Engineer: The site on this HTH merR-type domain protein from Actinomycetota mixes aromatic and aliphatic side chains with arginines and acids. How does a binder cover the greasy parts without stranding a charge?

Target: METGDRLLTPGEVAALFRVDPKTVTRWAAAGRISSIRTPGGHRRFRESEVRALLEGDDALDDTSNGNGRVHPTNE

Starting 89-residue minibinder: SMSKKFSLRIIRSAARDVRSLIRRLKAEKELTEEKRRKLREYRRFLKKLRKMIKKVKKKPDNAPFDRDLMRELEEIEDIVYTDEEKMNQ

Analyst: Every structure and binding effect here is predicted by computation, not measured. Each round edits the binder, and the result is compared with the template, the best design so far.

Engineer: Take R16M and R67K. R16 has no stable contact. R67, in helix 3, lies against target F17 and R18, despite the latter's matching charge, and hydrogen-bonds to the target's L16 backbone.

Analyst: Predicted affinity is lower, and no reliable pose emerges. Lysine keeps the charge but may not reproduce arginine's hydrogen bonding, though either edit could be responsible.

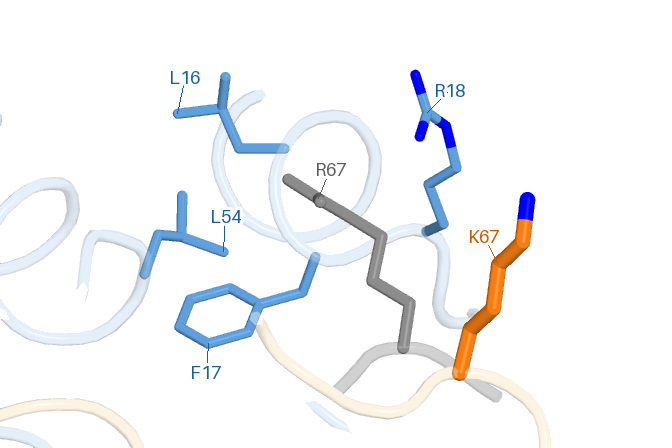
R67K overlaid on the template's pose near target L16, F17 and R18, with the old side chain gray, the new one orange and target residues blue. The close-ups each come from a single predicted structure, whose polar contacts are dashed; only those that persist from model to model count as bonds in the text.

Engineer: What about F6K, R16Q and E77L? F6, in helix 1, nestles against target F17, W27 and L53. R16 is free, and E77, in helix 3, grazes target T23, R26 and W27.

Analyst: The design ranks lower, with its placement uncertain. Putting lysine's charge into a hydrophobic patch is a plausible cause.

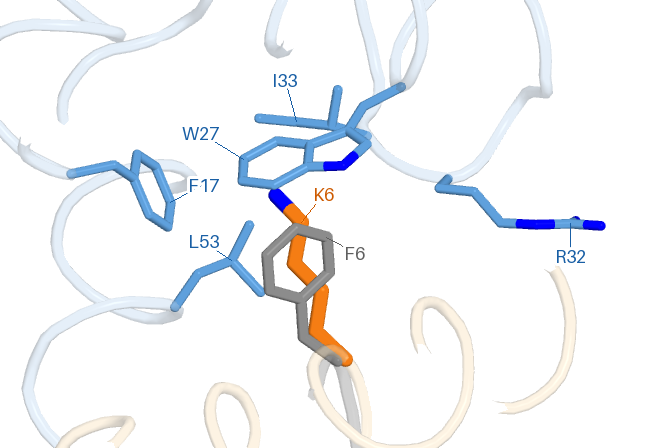
F6K on the template's pose, near target F17, W27 and L53.

Engineer: And F6W with E77K, at that same patch and light contact?

Analyst: Predicted binding is weaker, again without a dependable pose. Tryptophan may be too bulky, or K77 may be repelled by target R26.

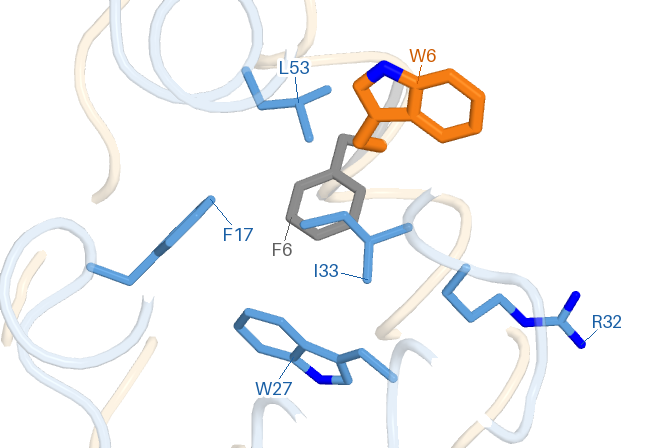
F6W on the template's pose, near target F17, W27 and L53.

Engineer: Next are M2I and I10M. M2, in the opening loop, touches target A52 and L53. I10, in helix 1, rests on target W27 and R32.

Analyst: This ranks lower and has no well-defined pose. Both edits preserve hydrophobicity, so side-chain shape may matter at one or both positions.

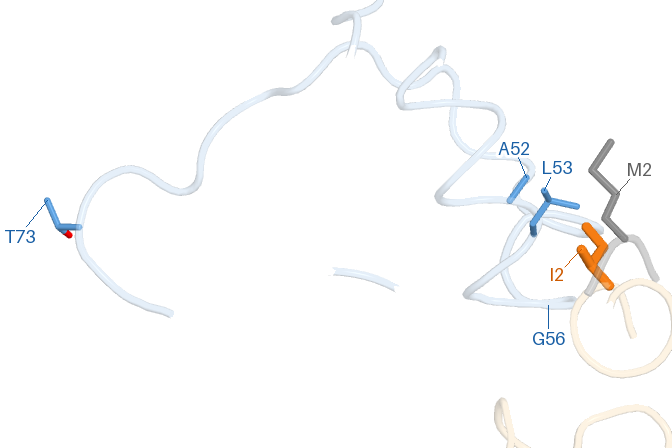
M2I near target A52 and L53.

Engineer: Try F65V and E77Y. Loop residue F65 contacts target F17 and L54, and shares a backbone hydrogen bond with L54. E77 only skims the target.

Analyst: Predicted affinity is lower, and the docking is unresolved. Valine offers less surface and tyrosine needs more room, but the cause is unclear.

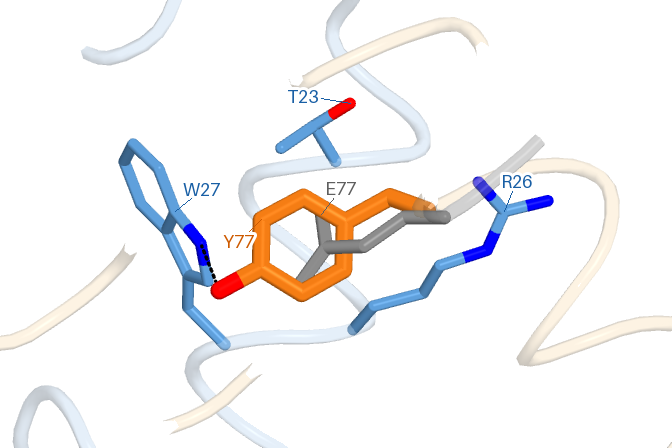
E77Y near target T23, R26 and W27.

Engineer: How about S13Y and D78E? S13, in helix 1, touches and hydrogen-bonds to target R32. D78, in helix 3, forms a salt bridge with target R26.

Analyst: Predicted binding is weaker, with no trustworthy pose. Tyrosine could crowd R32, or the longer acid could misalign the bridge.

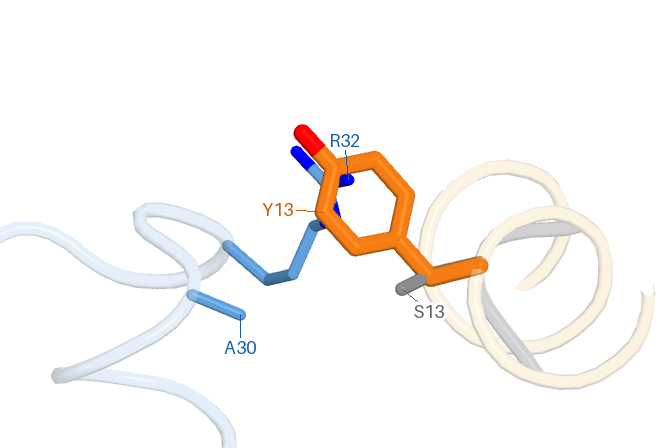
S13Y on the template's pose, near target A30 and R32.

Engineer: Now S13G, F65I and Y81F. S13 meets target R32, F65 meets target F17 and L54, and Y81, in helix 3, leans on target R26.

Analyst: This ranks far higher and becomes the template. The pose shifts. G13 hydrogen-bonds to R32 through its backbone, F81 still leans on R26, and I65 has no lasting contact. Binder M2 leaves target A52 for F17 and W27, binder S3 gains a backbone pairing with target L53, and binder R67 loses target L16 and F17. The gain may come from a better overall seating, but no single edit can claim it.

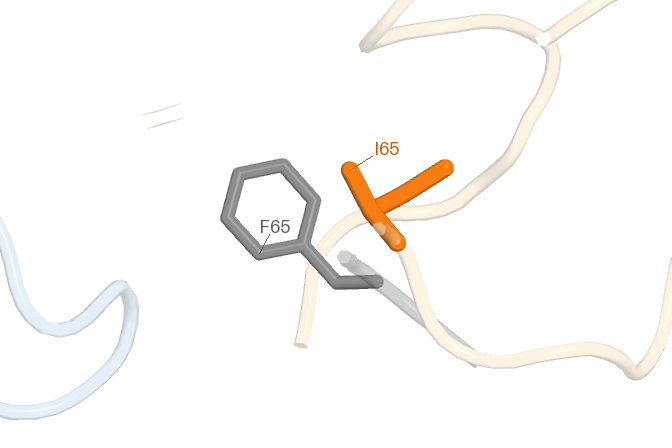
F65I with the previous binder overlaid on the new pose and no target residue close enough to draw.

Engineer: From there, R9T and E77D? R9, in helix 1, lies along target R32 and hydrogen-bonds to its backbone. E77 now hydrogen-bonds to target W27.

Analyst: Predicted affinity is much lower, and no pose is convincing. Both replacements are shorter and may fall short of their partners.

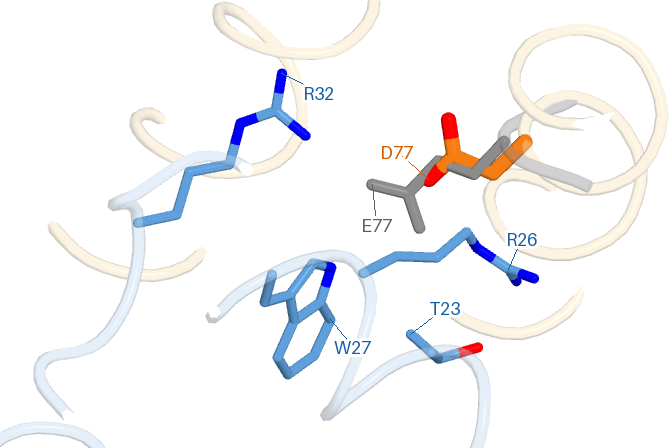
E77D on the template's pose, near target T23, R26 and W27.

Engineer: Consider M70K and E74R in helix 3. M70 touches target W27. E74 sits against target V19 and T23, hydrogen-bonding to T23 and the D20 backbone.

Analyst: The design ranks far lower. K70 only brushes target F17 and R18, and R74 merely grazes T23. Arginine cannot accept hydrogen bonds as a carboxylate does, and added positive charge probably suits this arginine-bearing surface poorly.

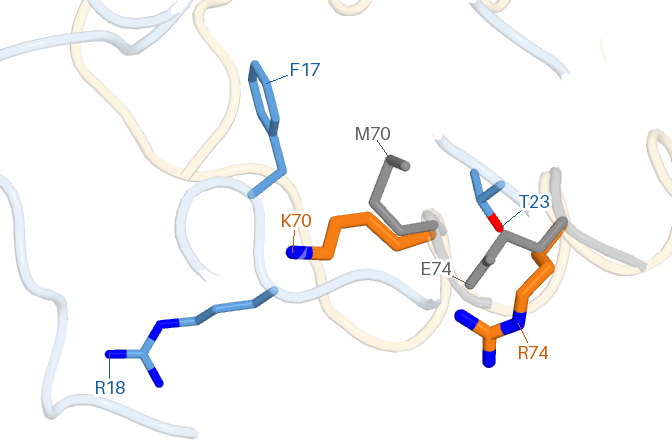
E74R and M70K near target F17, R18 and T23, with the template overlaid on the new pose.

Engineer: What of G13E and E77Q? G13's backbone bonds to target R32, and E77 bonds to target W27.

Analyst: Predicted binding is much weaker, with no settled pose. An acid beside R32 sounds attractive, but position 13 may lack room, as the tyrosine variant also suggests. E77Q could contribute too.

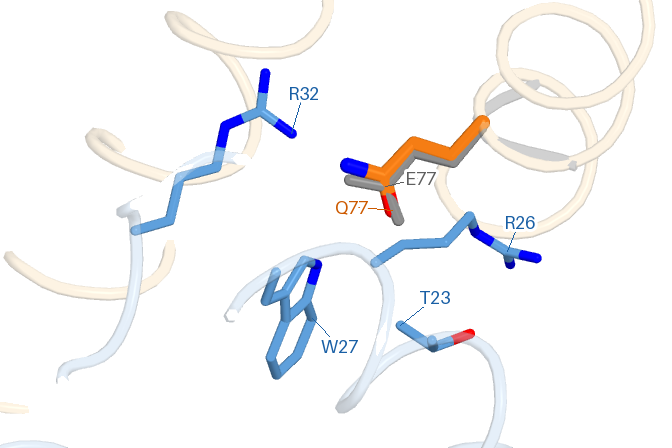
E77Q on the template's pose, near target T23, R26 and W27.

Engineer: Then A14E and E77I. A14, in helix 1, hardly reaches target R32, while E77 has its bond to target W27.

Analyst: Predicted affinity is higher, and both edits enter the template. E14 forms a salt bridge with R32, and I77 rests against target R26. The bond to W27 goes, as does binder M70's contact with it. Charge pairing or nonpolar contact along the arginine could explain the gain.

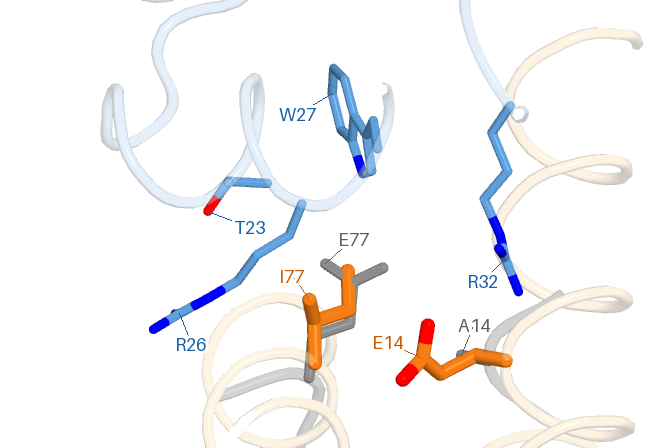
E77I and A14E near target T23, R26, W27 and R32.

Engineer: What do S7A in helix 1 and R40K in helix 2 do? Neither old residue keeps a contact with the target.

Analyst: The design ranks higher and is the new template. The new residues make no lasting contact either, but binder S1 gains backbone hydrogen bonds to target E55 and D58. Alanine may steady helix 1, though the contacts don't establish a cause.

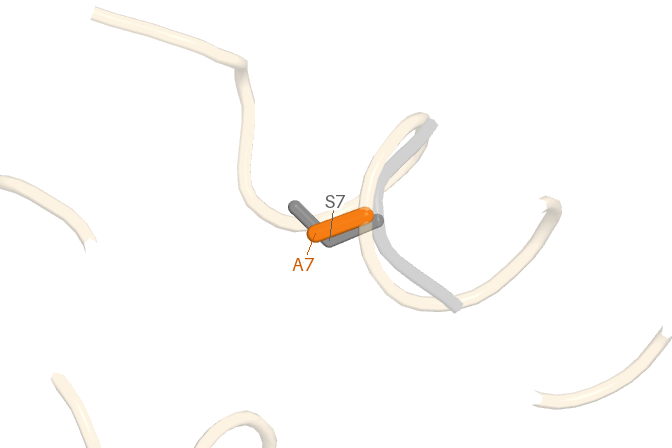
S7A, with no target residue close enough to draw.

Engineer: Next come K4N and E74Q. K4, in helix 1, brushes target E55. E74 still engages target V19, D20 and T23.

Analyst: Predicted binding is much weaker. N4 makes no steady contact, and Q74 keeps V19 but loses the hydrogen bonds. Binder S1 loses its bonds too, and binder R67 loses one to the target's R18 backbone. New salt bridges, from binder K5 and R9 to target D58 and from binder E14 to target R26, don't compensate. Since glutamine is about glutamate's size, the carboxylate itself probably matters.

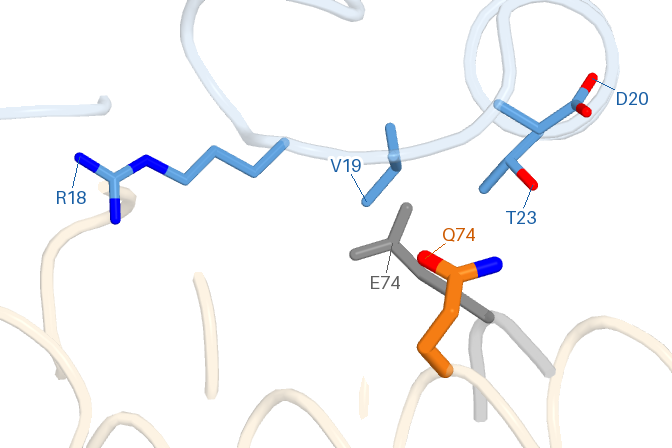
E74Q near target V19, D20 and T23.

Engineer: And E14Q with N62D? E14 bridges to target R32, and loop residue N62 is now out of contact.

Analyst: Predicted affinity is about the same, so the template stays. Q14 only grazes R32, and D62 only grazes target E55. The salt bridge looks dispensable, unless N62D offsets its loss.

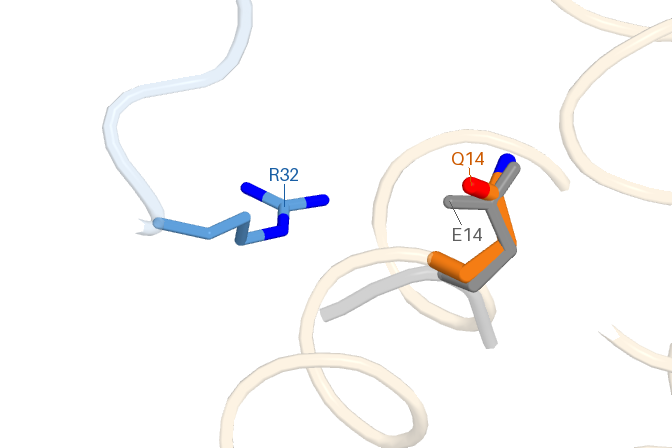
E14Q near target R32.

Engineer: Take D17W, R67Q and E74D. Binder D17, in helix 1, forms a salt bridge with target R32. R67 lies against target R18 and bonds to its backbone, and E74 bonds to target D20 and T23.

Analyst: It ranks far lower, without a credible pose. Aspartate keeps the charge at 74 but may lack the reach. The other edits also alter polar contacts, so the blame can't be divided.

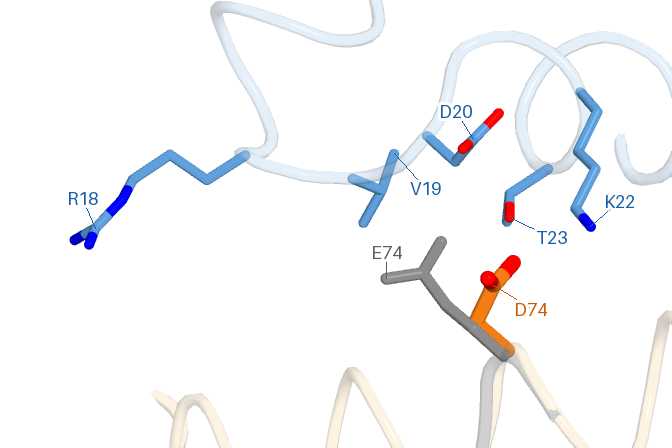
E74D on the template's pose, near target V19, D20 and T23.

Engineer: What about R9N and E14K? R9 bonds to the backbone of target R32, and E14 pairs with its charge.

Analyst: Predicted affinity is much lower, and the placement is uncertain. Asparagine, like threonine, may be too short at 9. Lysine at 14 may repel R32, which a neutral glutamine would not.

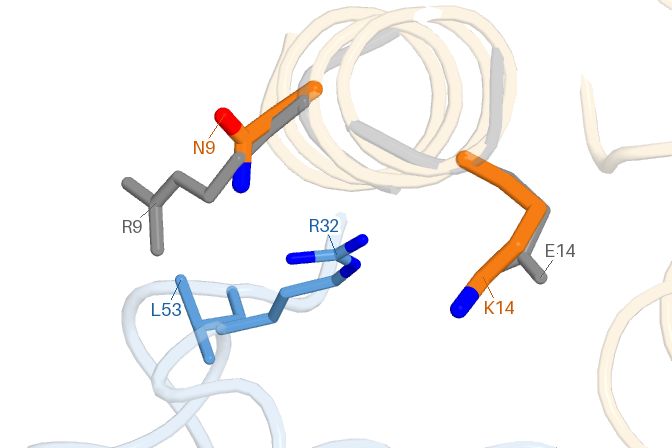
R9N and E14K on the template's pose, near target R32 and L53.

Engineer: Now E14D and I77A, where E14 bridges to target R32 and I77 lies against target R26?

Analyst: Predicted binding is essentially unchanged, and the template stays. D14 and A77 scarcely reach those arginines, while binder F6 gains contact with R32. Neither original contact seems essential, so they don't fully explain the earlier gain from A14E and E77I.

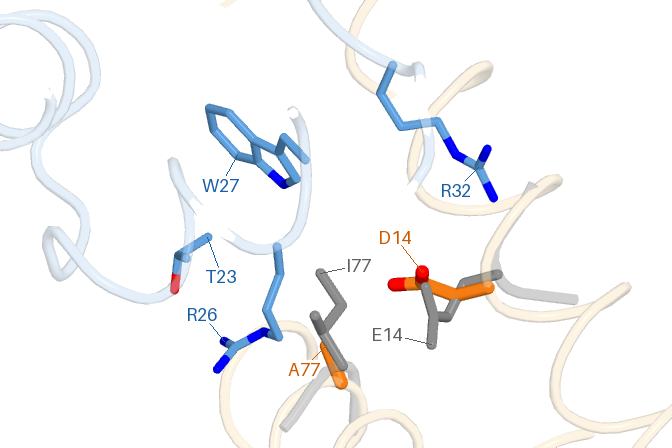
I77A and E14D near target R26, W27 and R32.

Engineer: How do K4R, F6L and E74F fare? K4 skims target E55, F6 sits against target F17, W27 and L53, and E74 meets target V19, D20 and T23.

Analyst: The design ranks far lower and yields no reliable pose. Leucine may underfill the hydrophobic patch, and phenylalanine cannot make E74's side-chain hydrogen bonds.

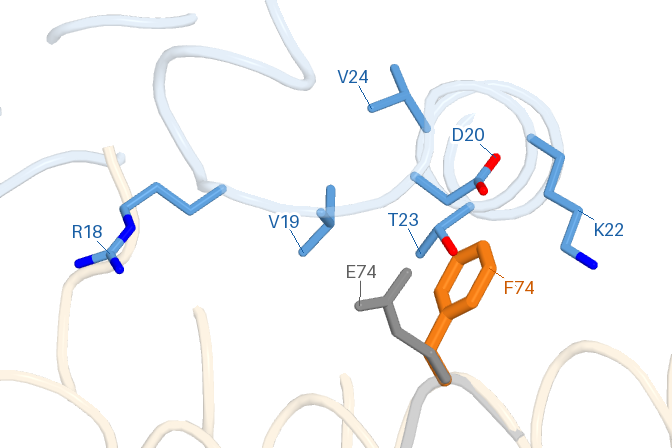
E74F on the template's pose, near target V19, D20 and T23.

Engineer: Which design comes out best overall?

Analyst: The template carrying S7A, S13G, A14E, R40K, F65I, E77I and Y81F. It ranks far higher than the start, and its interface is predicted with confidence.

Final sequence: SMSKKFALRIIRGEARDVRSLIRRLKAEKELTEEKRRKLKEYRRFLKKLRKMIKKVKKKPDNAPIDRDLMRELEEIIDIVFTDEEKMNQ

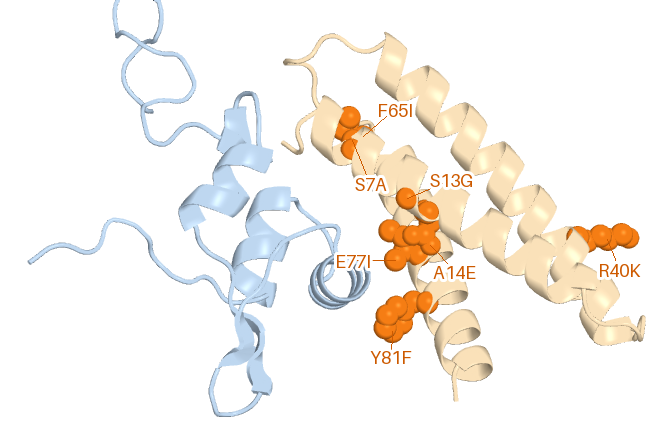
The final complex, with the target pale blue, the binder pale orange and side chains that differ from the start as orange spheres.

Engineer: So what does this target want from a binder?

Analyst: The predictions favor a hydrophobic group of binder M2, F6 and I10 around target W27, with F6 also covering target F17 and L53. They favor glutamate at 74 for target D20 and T23, a long arginine at 9 for the target's R32 backbone, and glycine at 13 close to R32. Every variant changing 6, 9 or 74 ranks lower, though always alongside other edits.

Around that core, binder D17 pairs with target R32, D78 pairs with target K22 and R26, and F81 rests on target R26 and A29. Binder R67 bonds to target R18, and the binder's first residues bond to target L53, E55 and D58.

Positions 14 and 77 are more forgiving, accepting glutamate, glutamine or aspartate at 14 and isoleucine or alanine at 77. The predictions argue against bulk at 13, against charge or a different size at 6, against losing the carboxylate or its reach at 74, and against new positive charge facing the target's arginines.